# Designing a Minibinder for an Anti-Sigma Factor Antagonist

## The chemical problem

The target is an anti-sigma factor antagonist from *Cryptosporangium*, possibly one domain of a longer protein. The binder is an 88-residue minibinder.

Target sequence: MVEDEIWRLDVSVVDGTAWLRPQGDLDMETSPSLIRAAQREFAGGARRVVVDLSQITFVDSSGIGALVTLWRTIGESPGAFAISAPSRAAQSVLATTGIDGLIERVDSLAAPQGQV

Starting binder sequence: HRRRRRRRRDDDDDEDVRILIRFIRNLIRWYRKFKNGGNPDKADMLLLIDIVLERIEEQMEKVDDDERRELKQLKERLEKIKEELESQ

Backbone model:
């Protein structure tokens, strides 16, 4: 257990869009929290869910799998699921694997970045 | 990870291949850990495998013999997983 590398997930709802901003590693340990939060916001009435990847320091195949799960479930409605602002680490994996061509990318969040 | 300083475009290609190989190894490990539990979802796993197989094919002609051999081994492992999932 390493407390200094603790996962955080900030949620802001702006104009019917839920912006989720995870911080830290997106992997098998943390992906369930991201999935649950996104699905909760969508089930609670958000018309769009965006995952902001700007503070992700590491992502592996299970983390990418979480994004694919959300894309396949929430994104059944056109425009309902997107990602934004991938960090260099996240962009490297998305681009090298080709997943960035699958999931819609939108511009950065206009609301606060979820400082905690 | 031991890496000589940048030499040209080939260094960037080597970095991309290393990222891809690590991703694939992690994908295989993830599948085998949870294949009976319903996570990863079968459809999500098949999609990831198909995307990654295309990336392997794109890299196969661009890599050295050691990397090509490793990619061929990973490709074979992914193809077996794909067949297993498709038979369910």
């Amino acid at each position: 257990m390493v407390e200094d590398e603790i996962w955080r997930l900030d949620v802001s709802v702006v104009d019917g869009t839920a912006w989720l901003r995870p911080q830290g590693d997106l992997d098998m340990e943390t992906s369930p929290s991201l999935i649950r939060a996104a699905q909760r916001e969508f089930a609670g009435g958000a018309r769009r869910v965006v995952v902001d990847l700007s503070q992700i320091t590491f992502v592996d195949s299970s983390g990418i799998g979480a994004l694919v799960t959300l894309w396949r479930t929430i994104g059944e409605s056109p425009g309902a699921f997107a990602i934004s602002a991938p960090s260099r680490a996240a962009q490297s994996v998305l681009a090298t694997t080709g997943i960035d061509g699958l999931i819609e990318r939108v511009d950065s969040l206009a609301a606060p970045q979820g400082q905690v | 990870h031991r890496r000589r300083r940048r030499r040209r475009r080939d260094d960037d290609d080597d970095e991309d291949v290393r990222i891809l190989i690590r991703f694939i190894r992690n994908l295989i490990r993830w599948y085998r850990k949870f294949k009976n539990g319903g996570n990863p979802d079968k459809a999500d796993m098949l999609l990831l495998i198909d995307i990654v197989l295309e990336r392997i094919e794109e890299q196969m002609e661009k890599v050295d013999d050691d990397e090509r051999r490793e990619l061929k081994q990973l490709k074979e492992r992914l193809e077996k997983i794909k067949e297993e999932l498709e038979s369910q």

The site poses a mixed problem. Target residues I64, V68, W71, V93, I99 and L102 offer nonpolar surface, which favors greasy partners. Among and around them lie S61, S62, T69, T96 and T97, whose hydroxyl groups and backbone can hydrogen-bond, plus two charged residues, D60 and R72. A binder has to cover the nonpolar surface without leaving the polar groups poorly matched.

The starting design does this with two helices. On helix 1, binder residues I19, F23, N26, L27, W30 and K33 face the target, with F23 reaching D60, S61, I64, V93 and T97. On helix 2, D44 forms a salt bridge with target R72 and a hydrogen bond to T69, while L47, L48, I51 and R55 cover the stretch from V68 and W71 to T97 and I99.

Both the structures and the binding outcomes described here are computed predictions; none has been measured. Each mutant is compared with the best design so far, which at first is the starting design.

## F34L

Mutation F34L trades an aromatic side chain for a smaller nonpolar one near the end of binder helix 1. Predicted binding is unchanged, and the starting design stays in place. Neither F34 nor L34 makes a steady contact with the target, so the interface has little to register the swap.

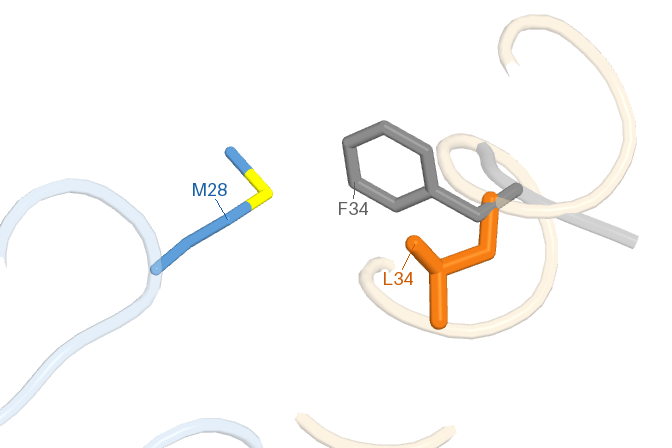
Close-up of F34L near target residue M28, with the old side chain in gray, the new one in orange and the target's residues in blue. Throughout, dashed lines are the polar contacts of just the one model drawn; the text goes by what most predictions agree on, which may be fewer bonds.

## F23R

Mutation F23R puts a long, positively charged side chain in the middle of binder helix 1, where an aromatic ring was. Predicted binding is greatly reduced, and the mutation is dropped. F23 lies against target residues D60, S61, I64, V93 and T97; with R23, the model no longer settles on a trustworthy placement of the binder. A likely reason is that a charged group is a poor substitute for a ring against nonpolar I64 and V93.

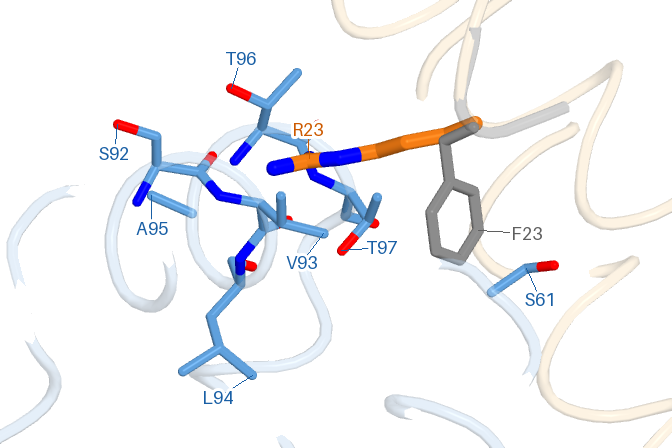
Close-up of F23R, laid onto the earlier design's pose, with target residues S61, S92, V93, L94, A95, T96 and T97.

## R55K

Mutation R55K exchanges one positively charged side chain for another on binder helix 2. The mutant is expected to bind about as well as the best design so far, which is kept. R55 hydrogen-bonds to the backbone of target T96 and packs against T97. K55 loses that hydrogen bond but touches both T96 and T97. The charge is the same either way, which may be why little changes.

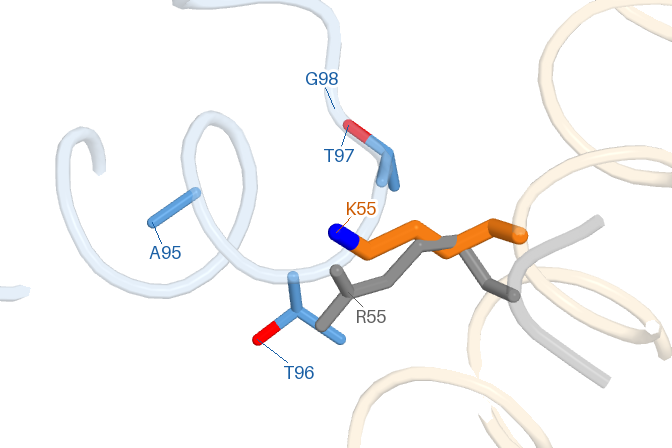
Close-up of R55K with target residues A95, T96, T97 and G98.

## N26A

Mutation N26A cuts a polar side chain on binder helix 1 back to a small methyl group. Predicted binding is reduced, so N26 remains. N26 packs on target residues D60 and S61, and it hydrogen-bonds with S61 through both its side chain and its own backbone. A26 keeps only a faint touch on S61. Alanine's side chain cannot hydrogen-bond, and the loss of that polar match probably accounts for the weaker prediction.

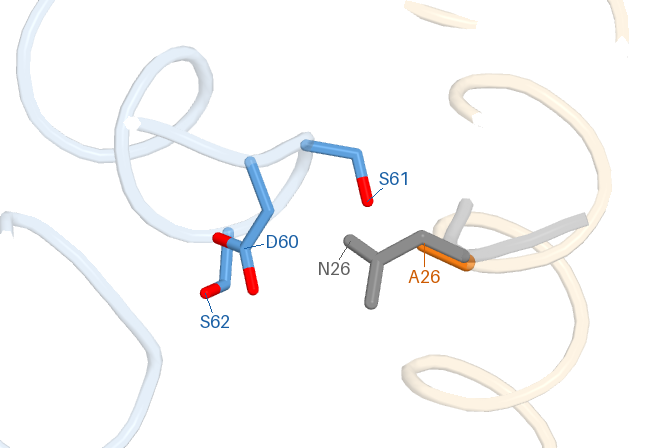
Close-up of N26A with target residues D60, S61 and S62.

## L27H

Mutation L27H replaces a nonpolar side chain with a polar, aromatic one, next door to N26 on binder helix 1. The mutant is expected to be a far weaker binder and is set aside. L27 packs on target S61 and also hydrogen-bonds to it through its backbone. With H27, the predicted complex has no reliable pose, so no contacts can be compared. Histidine's greater polarity may be poorly tolerated here, though the model does not show how.

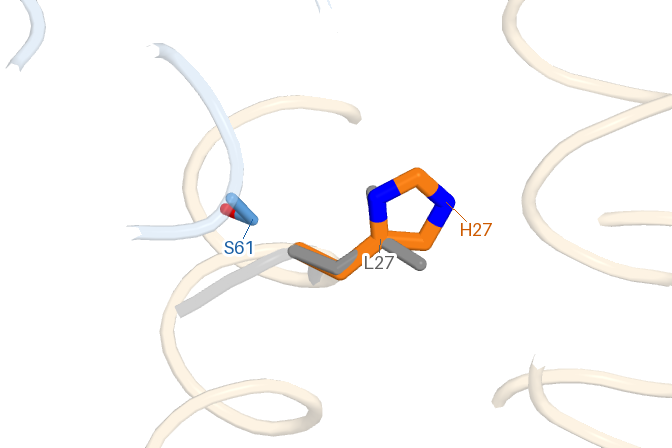
Close-up of L27H with target residue S61.

## L48F

Mutation L48F places a larger, aromatic side chain on binder helix 2. Predicted binding is reduced, and L48 stays. This is instructive, because the contacts seem to grow: L48 packs on target residues V68 and I99, whereas F48 also reaches S61, I64 and G65, and R55 gains a hydrogen bond to the backbone of A95. Against that, D44 no longer packs on V68. The ring may simply be too big for this place; the contacts alone do not settle it.

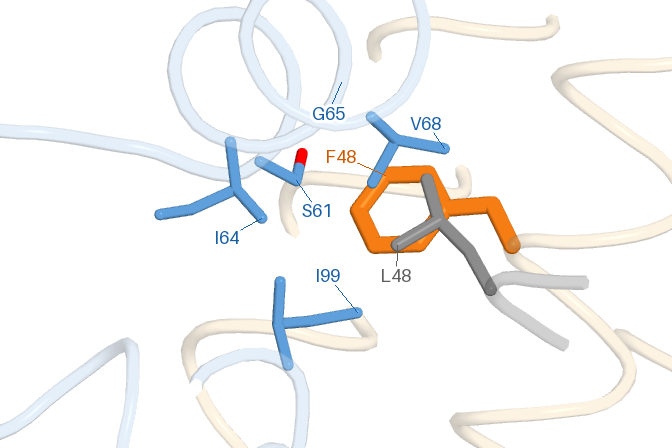
Close-up of L48F with target residues S61, I64, G65, V68 and I99.

## I51S

Mutation I51S turns a bulky nonpolar residue on binder helix 2 into a small polar one. Predicted binding is improved, and the mutant becomes the best design so far. I51 packs on target I99. S51 gives up that contact, but its side chain hydrogen-bonds to the backbone of T97, and neighboring R55 now packs on T96. The likely lesson is that a small hydroxyl group suits the exposed backbone here better than extra nonpolar bulk.

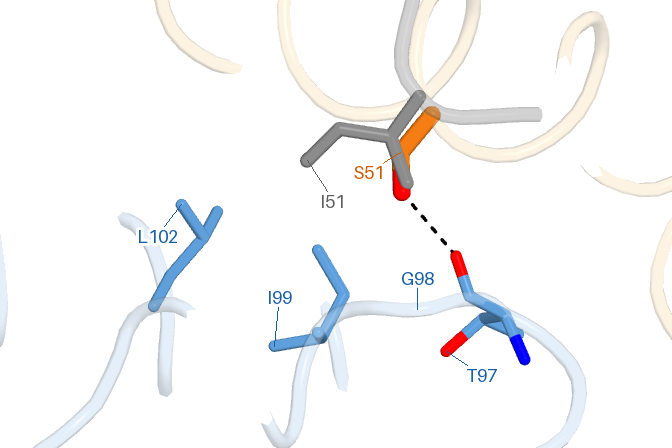
Close-up of I51S with target residues T97, G98, I99 and L102.

## P40M

Mutation P40M, made in the design carrying S51, puts a long, flexible nonpolar side chain in the loop between the binder's helices. Predicted binding is unchanged, and P40 is retained. The proline has no steady contact with the target, and M40 manages only a light brush against G65. So slight a contact would not be expected to count for much.

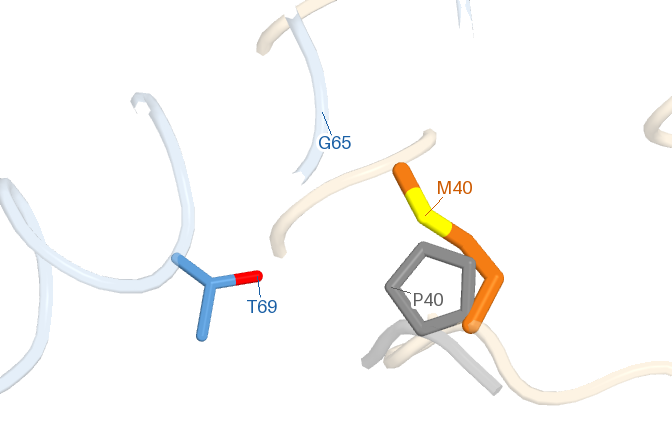
Close-up of P40M with target residues G65 and T69.

## R55Q

Mutation R55Q returns to the position tested with lysine, this time removing the positive charge while keeping a polar side chain. The mutant is expected to be a stronger binder and is carried forward, joining I51S. In the best design so far, R55 packs on target residues T96 and T97; Q55 keeps both and adds G98. Since lysine, also charged, brings no gain, a neutral polar group may be what suits this threonine-rich patch. The comparison is imperfect, because R55K was tested before S51 was present.

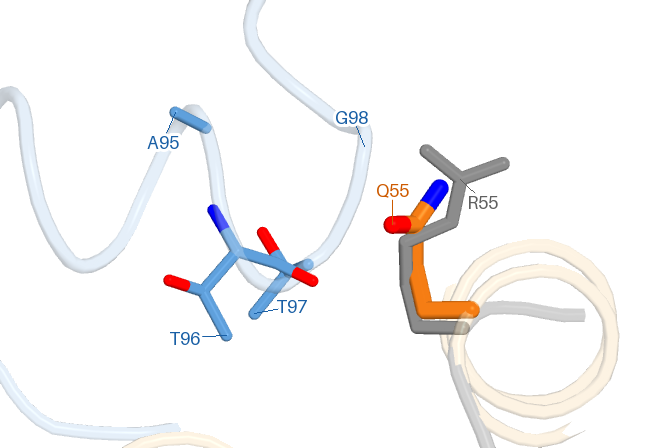
Close-up of R55Q with target residues A95, T96, T97 and G98.

## L47I

Mutation L47I swaps two nonpolar side chains of equal size but different branching on binder helix 2. Predicted binding is improved, and I47 joins S51 and Q55 in the best design so far. L47 packs on target residues V68, W71 and L102. I47 keeps V68 and W71 but loses L102, while D16, far away on helix 1, comes to pack on T96. These contacts do not clearly explain the gain. It is safest to say that this position stays nonpolar and that the branched shape is preferred by the model.

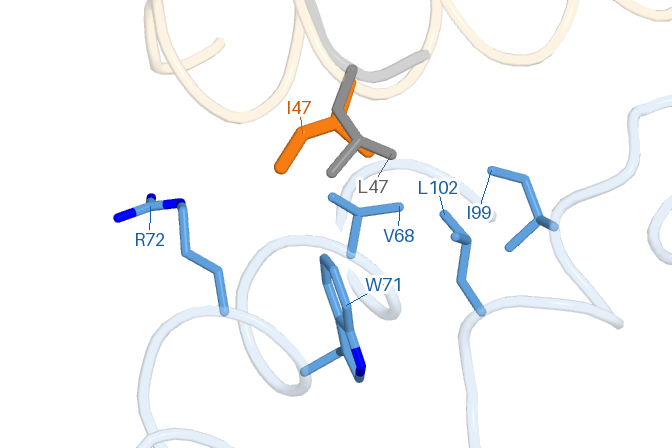
Close-up of L47I with target residues V68, W71, R72, I99 and L102.

## R9Y

Mutation R9Y replaces a positive charge with an aromatic side chain near the start of binder helix 1. The mutant's predicted binding is unchanged, and R9 is kept. Neither residue has a steady contact with the target, so a change of both charge and shape passes without visible effect.

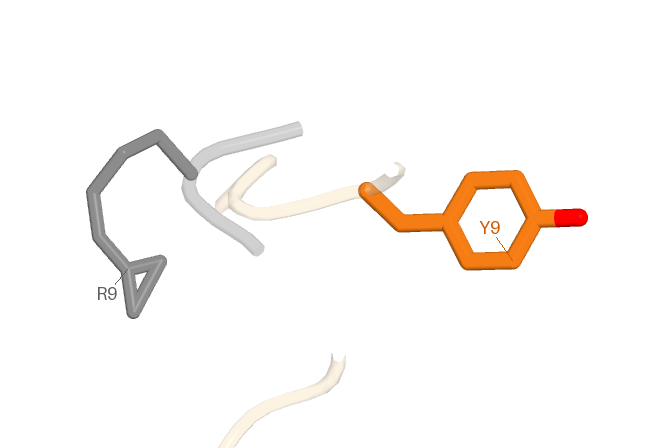
Close-up of R9Y, with the old binder laid onto the new pose and no target residue close enough to be drawn.

## D10K

Mutation D10K reverses the charge of the next residue along helix 1, from negative to positive. Predicted binding again holds level, and D10 remains. Neither D10 nor K10 steadily touches the target. Even a full charge reversal seems to matter little at this distance from the interface.

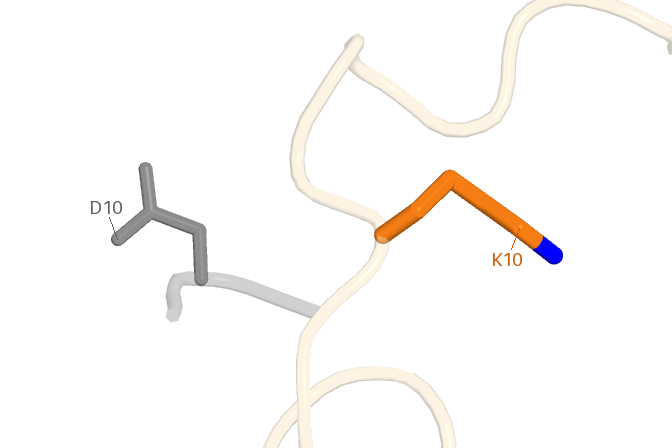
Close-up of D10K, with the old binder laid onto the new pose and no target residue close enough to be drawn.

## M45I

Mutation M45I substitutes a branched nonpolar side chain for a flexible one on binder helix 2. Predicted binding is unchanged, and M45 stays. Although it sits beside D44, which does engage the target, residue 45 makes no steady contact in either form. Neighbors on a helix point in different directions, so one can matter while the next does not.

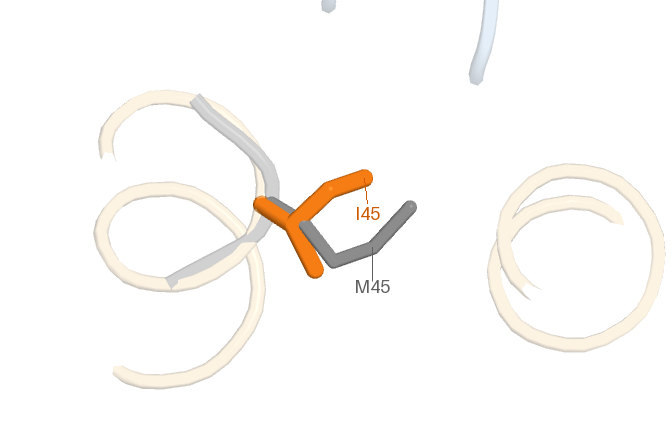
Close-up of M45I, with no target residue close enough to be drawn.

## Q59L

Mutation Q59L makes a polar position on binder helix 2 nonpolar, a few residues beyond Q55. The mutant is expected to bind about as well as the best design so far, which is retained. Neither Q59 nor L59 meets the target steadily, so the added nonpolar surface finds no partner there.

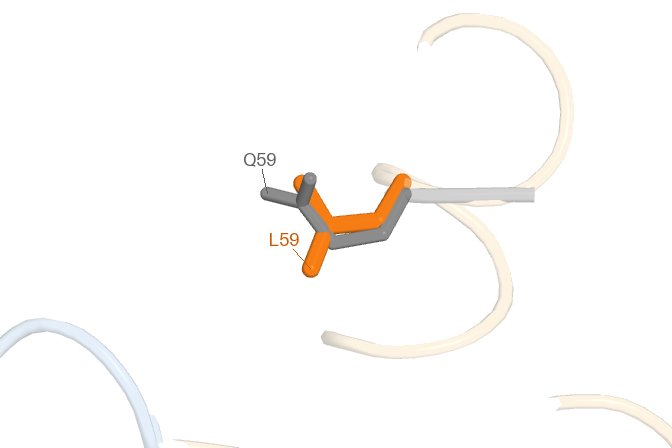
Close-up of Q59L, with no target residue close enough to be drawn.

## D16K

Mutation D16K reverses a charge on binder helix 1, at a residue that does reach the target. Predicted binding is unchanged, and D16 is kept. Both D16 and K16 pack on target T96, and in the mutant L20 packs there too. T96 carries no charge, which may be why the sign of the charge opposite it has little influence.

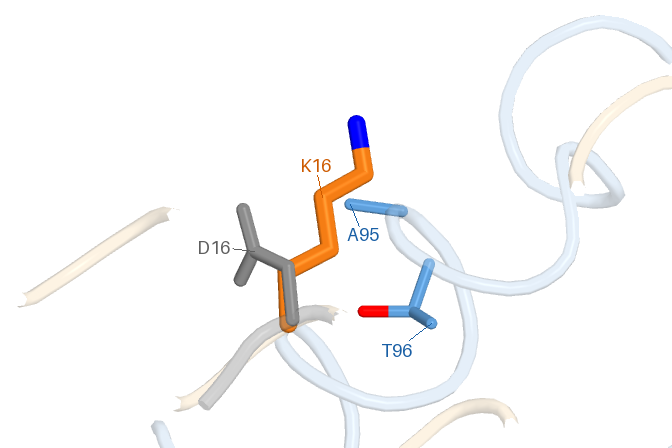
Close-up of D16K with target residues A95 and T96.

## F34V

Mutation F34V revisits the far end of binder helix 1, with a side chain smaller still than leucine. Predicted binding is unchanged, and F34 remains. In the best design so far, F34 does pack on target M28. V34 loses that contact, and N26 no longer packs on S61. Together with F34L, this suggests that the ring adds little here, even when it touches the target.

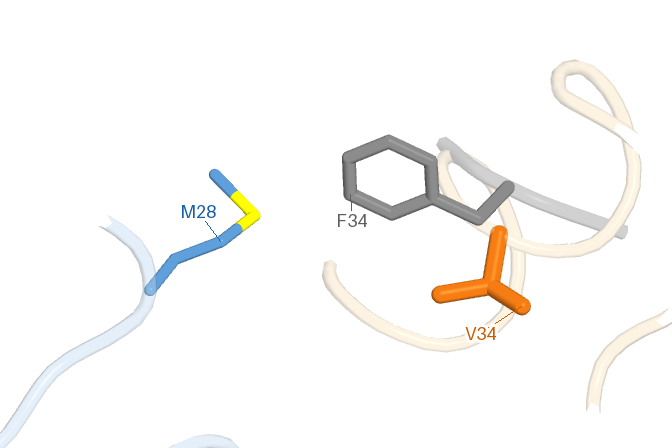
Close-up of F34V with target residue M28.

## D16A

Mutation D16A removes the charged group altogether, leaving a small nonpolar side chain. Predicted binding is unchanged, and D16 stays. The packing on target T96 fades to a marginal touch. Negative, positive and neutral side chains have now all performed alike at this position, so its contact with T96 appears to contribute little.

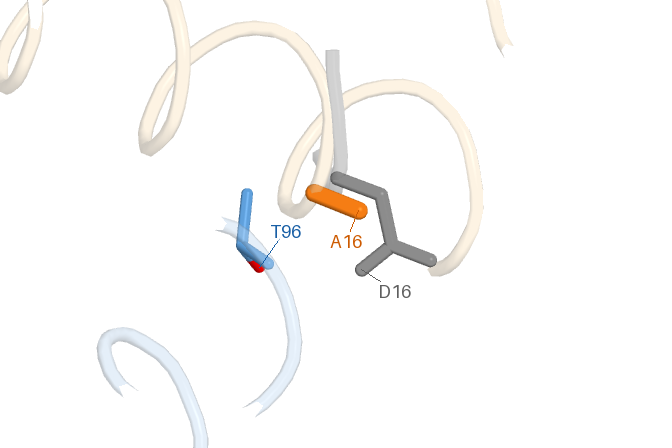
Close-up of D16A with target residue T96.

## L20N

Mutation L20N converts a nonpolar residue on binder helix 1 into a polar one. Predicted binding is greatly reduced, and L20 is retained. L20 itself only grazes target T96, whereas N20 packs on T96 and hydrogen-bonds to it through its backbone. L48 also gains packing on T97. Elsewhere, though, D16 loses T96, I19 loses V93, and N26 loses its backbone hydrogen bond to S61. The new polar group may upset how helix 1 sits, but these contacts do not fully explain so large a drop.

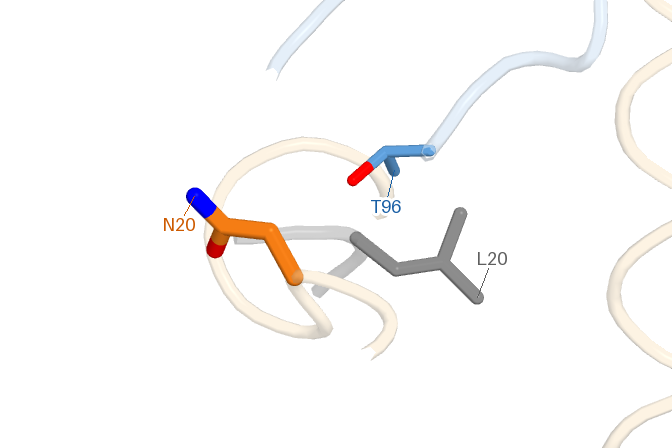
Close-up of L20N with target residue T96.

## A43H

Mutation A43H introduces a larger, polar aromatic side chain at the start of binder helix 2. Predicted binding is unchanged, and A43 is kept. Both A43 and H43 pack on target R72. Added size brings no new partner, and D44 next door already forms a salt bridge with that arginine.

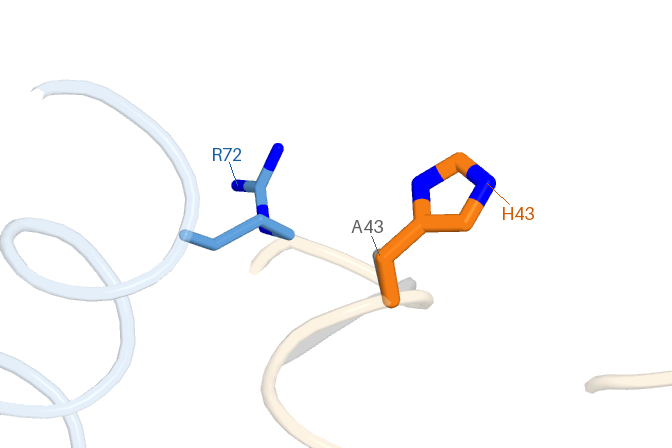
Close-up of A43H with target residue R72.

## The best design overall

The overall best is I51S+R55Q+L47I, expected to be a far stronger binder than the starting design. Each mutation improved predicted binding when added in turn.

Final binder sequence: HRRRRRRRRDDDDDEDVRILIRFIRNLIRWYRKFKNGGNPDKADMLILIDSVLEQIEEQMEKVDDDERRELKQLKERLEKIKEELESQ

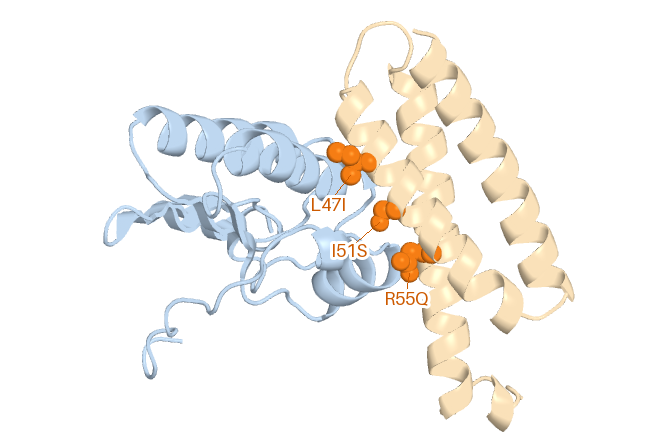
The whole final complex, with the target in pale blue, the binder in pale orange and the side chains that differ from the start shown as orange spheres.

## What this target wants from a binder

The predictions favor a nonpolar helix 1 with one well-placed polar residue. F23 covers target residues I64 and V93, and arginine there is strongly disfavored. L27 and L20 should stay nonpolar, since a polar replacement is costly at each, even though L20 hardly touches the target. N26 should keep a side chain able to hydrogen-bond with S61.

On helix 2, the predictions favor nonpolar side chains of moderate size facing V68: isoleucine at 47, and leucine rather than phenylalanine at 48. Close to T96 and T97 the preference shifts, toward a small hydroxyl group at 51 and a neutral polar side chain at 55. I19, W30, K33 and D44 also contact the target, D44 through its salt bridge with R72, but they were never varied, so their importance is inferred from contacts alone.

Three things are best avoided: charge or added polarity at the nonpolar positions of helix 1, extra bulk at 48, and the assumption that more contacts mean tighter binding. Positions 9, 10, 16, 34, 40, 43, 45 and 59 tolerated every change tried, so the predictions give little reason to expect gains there.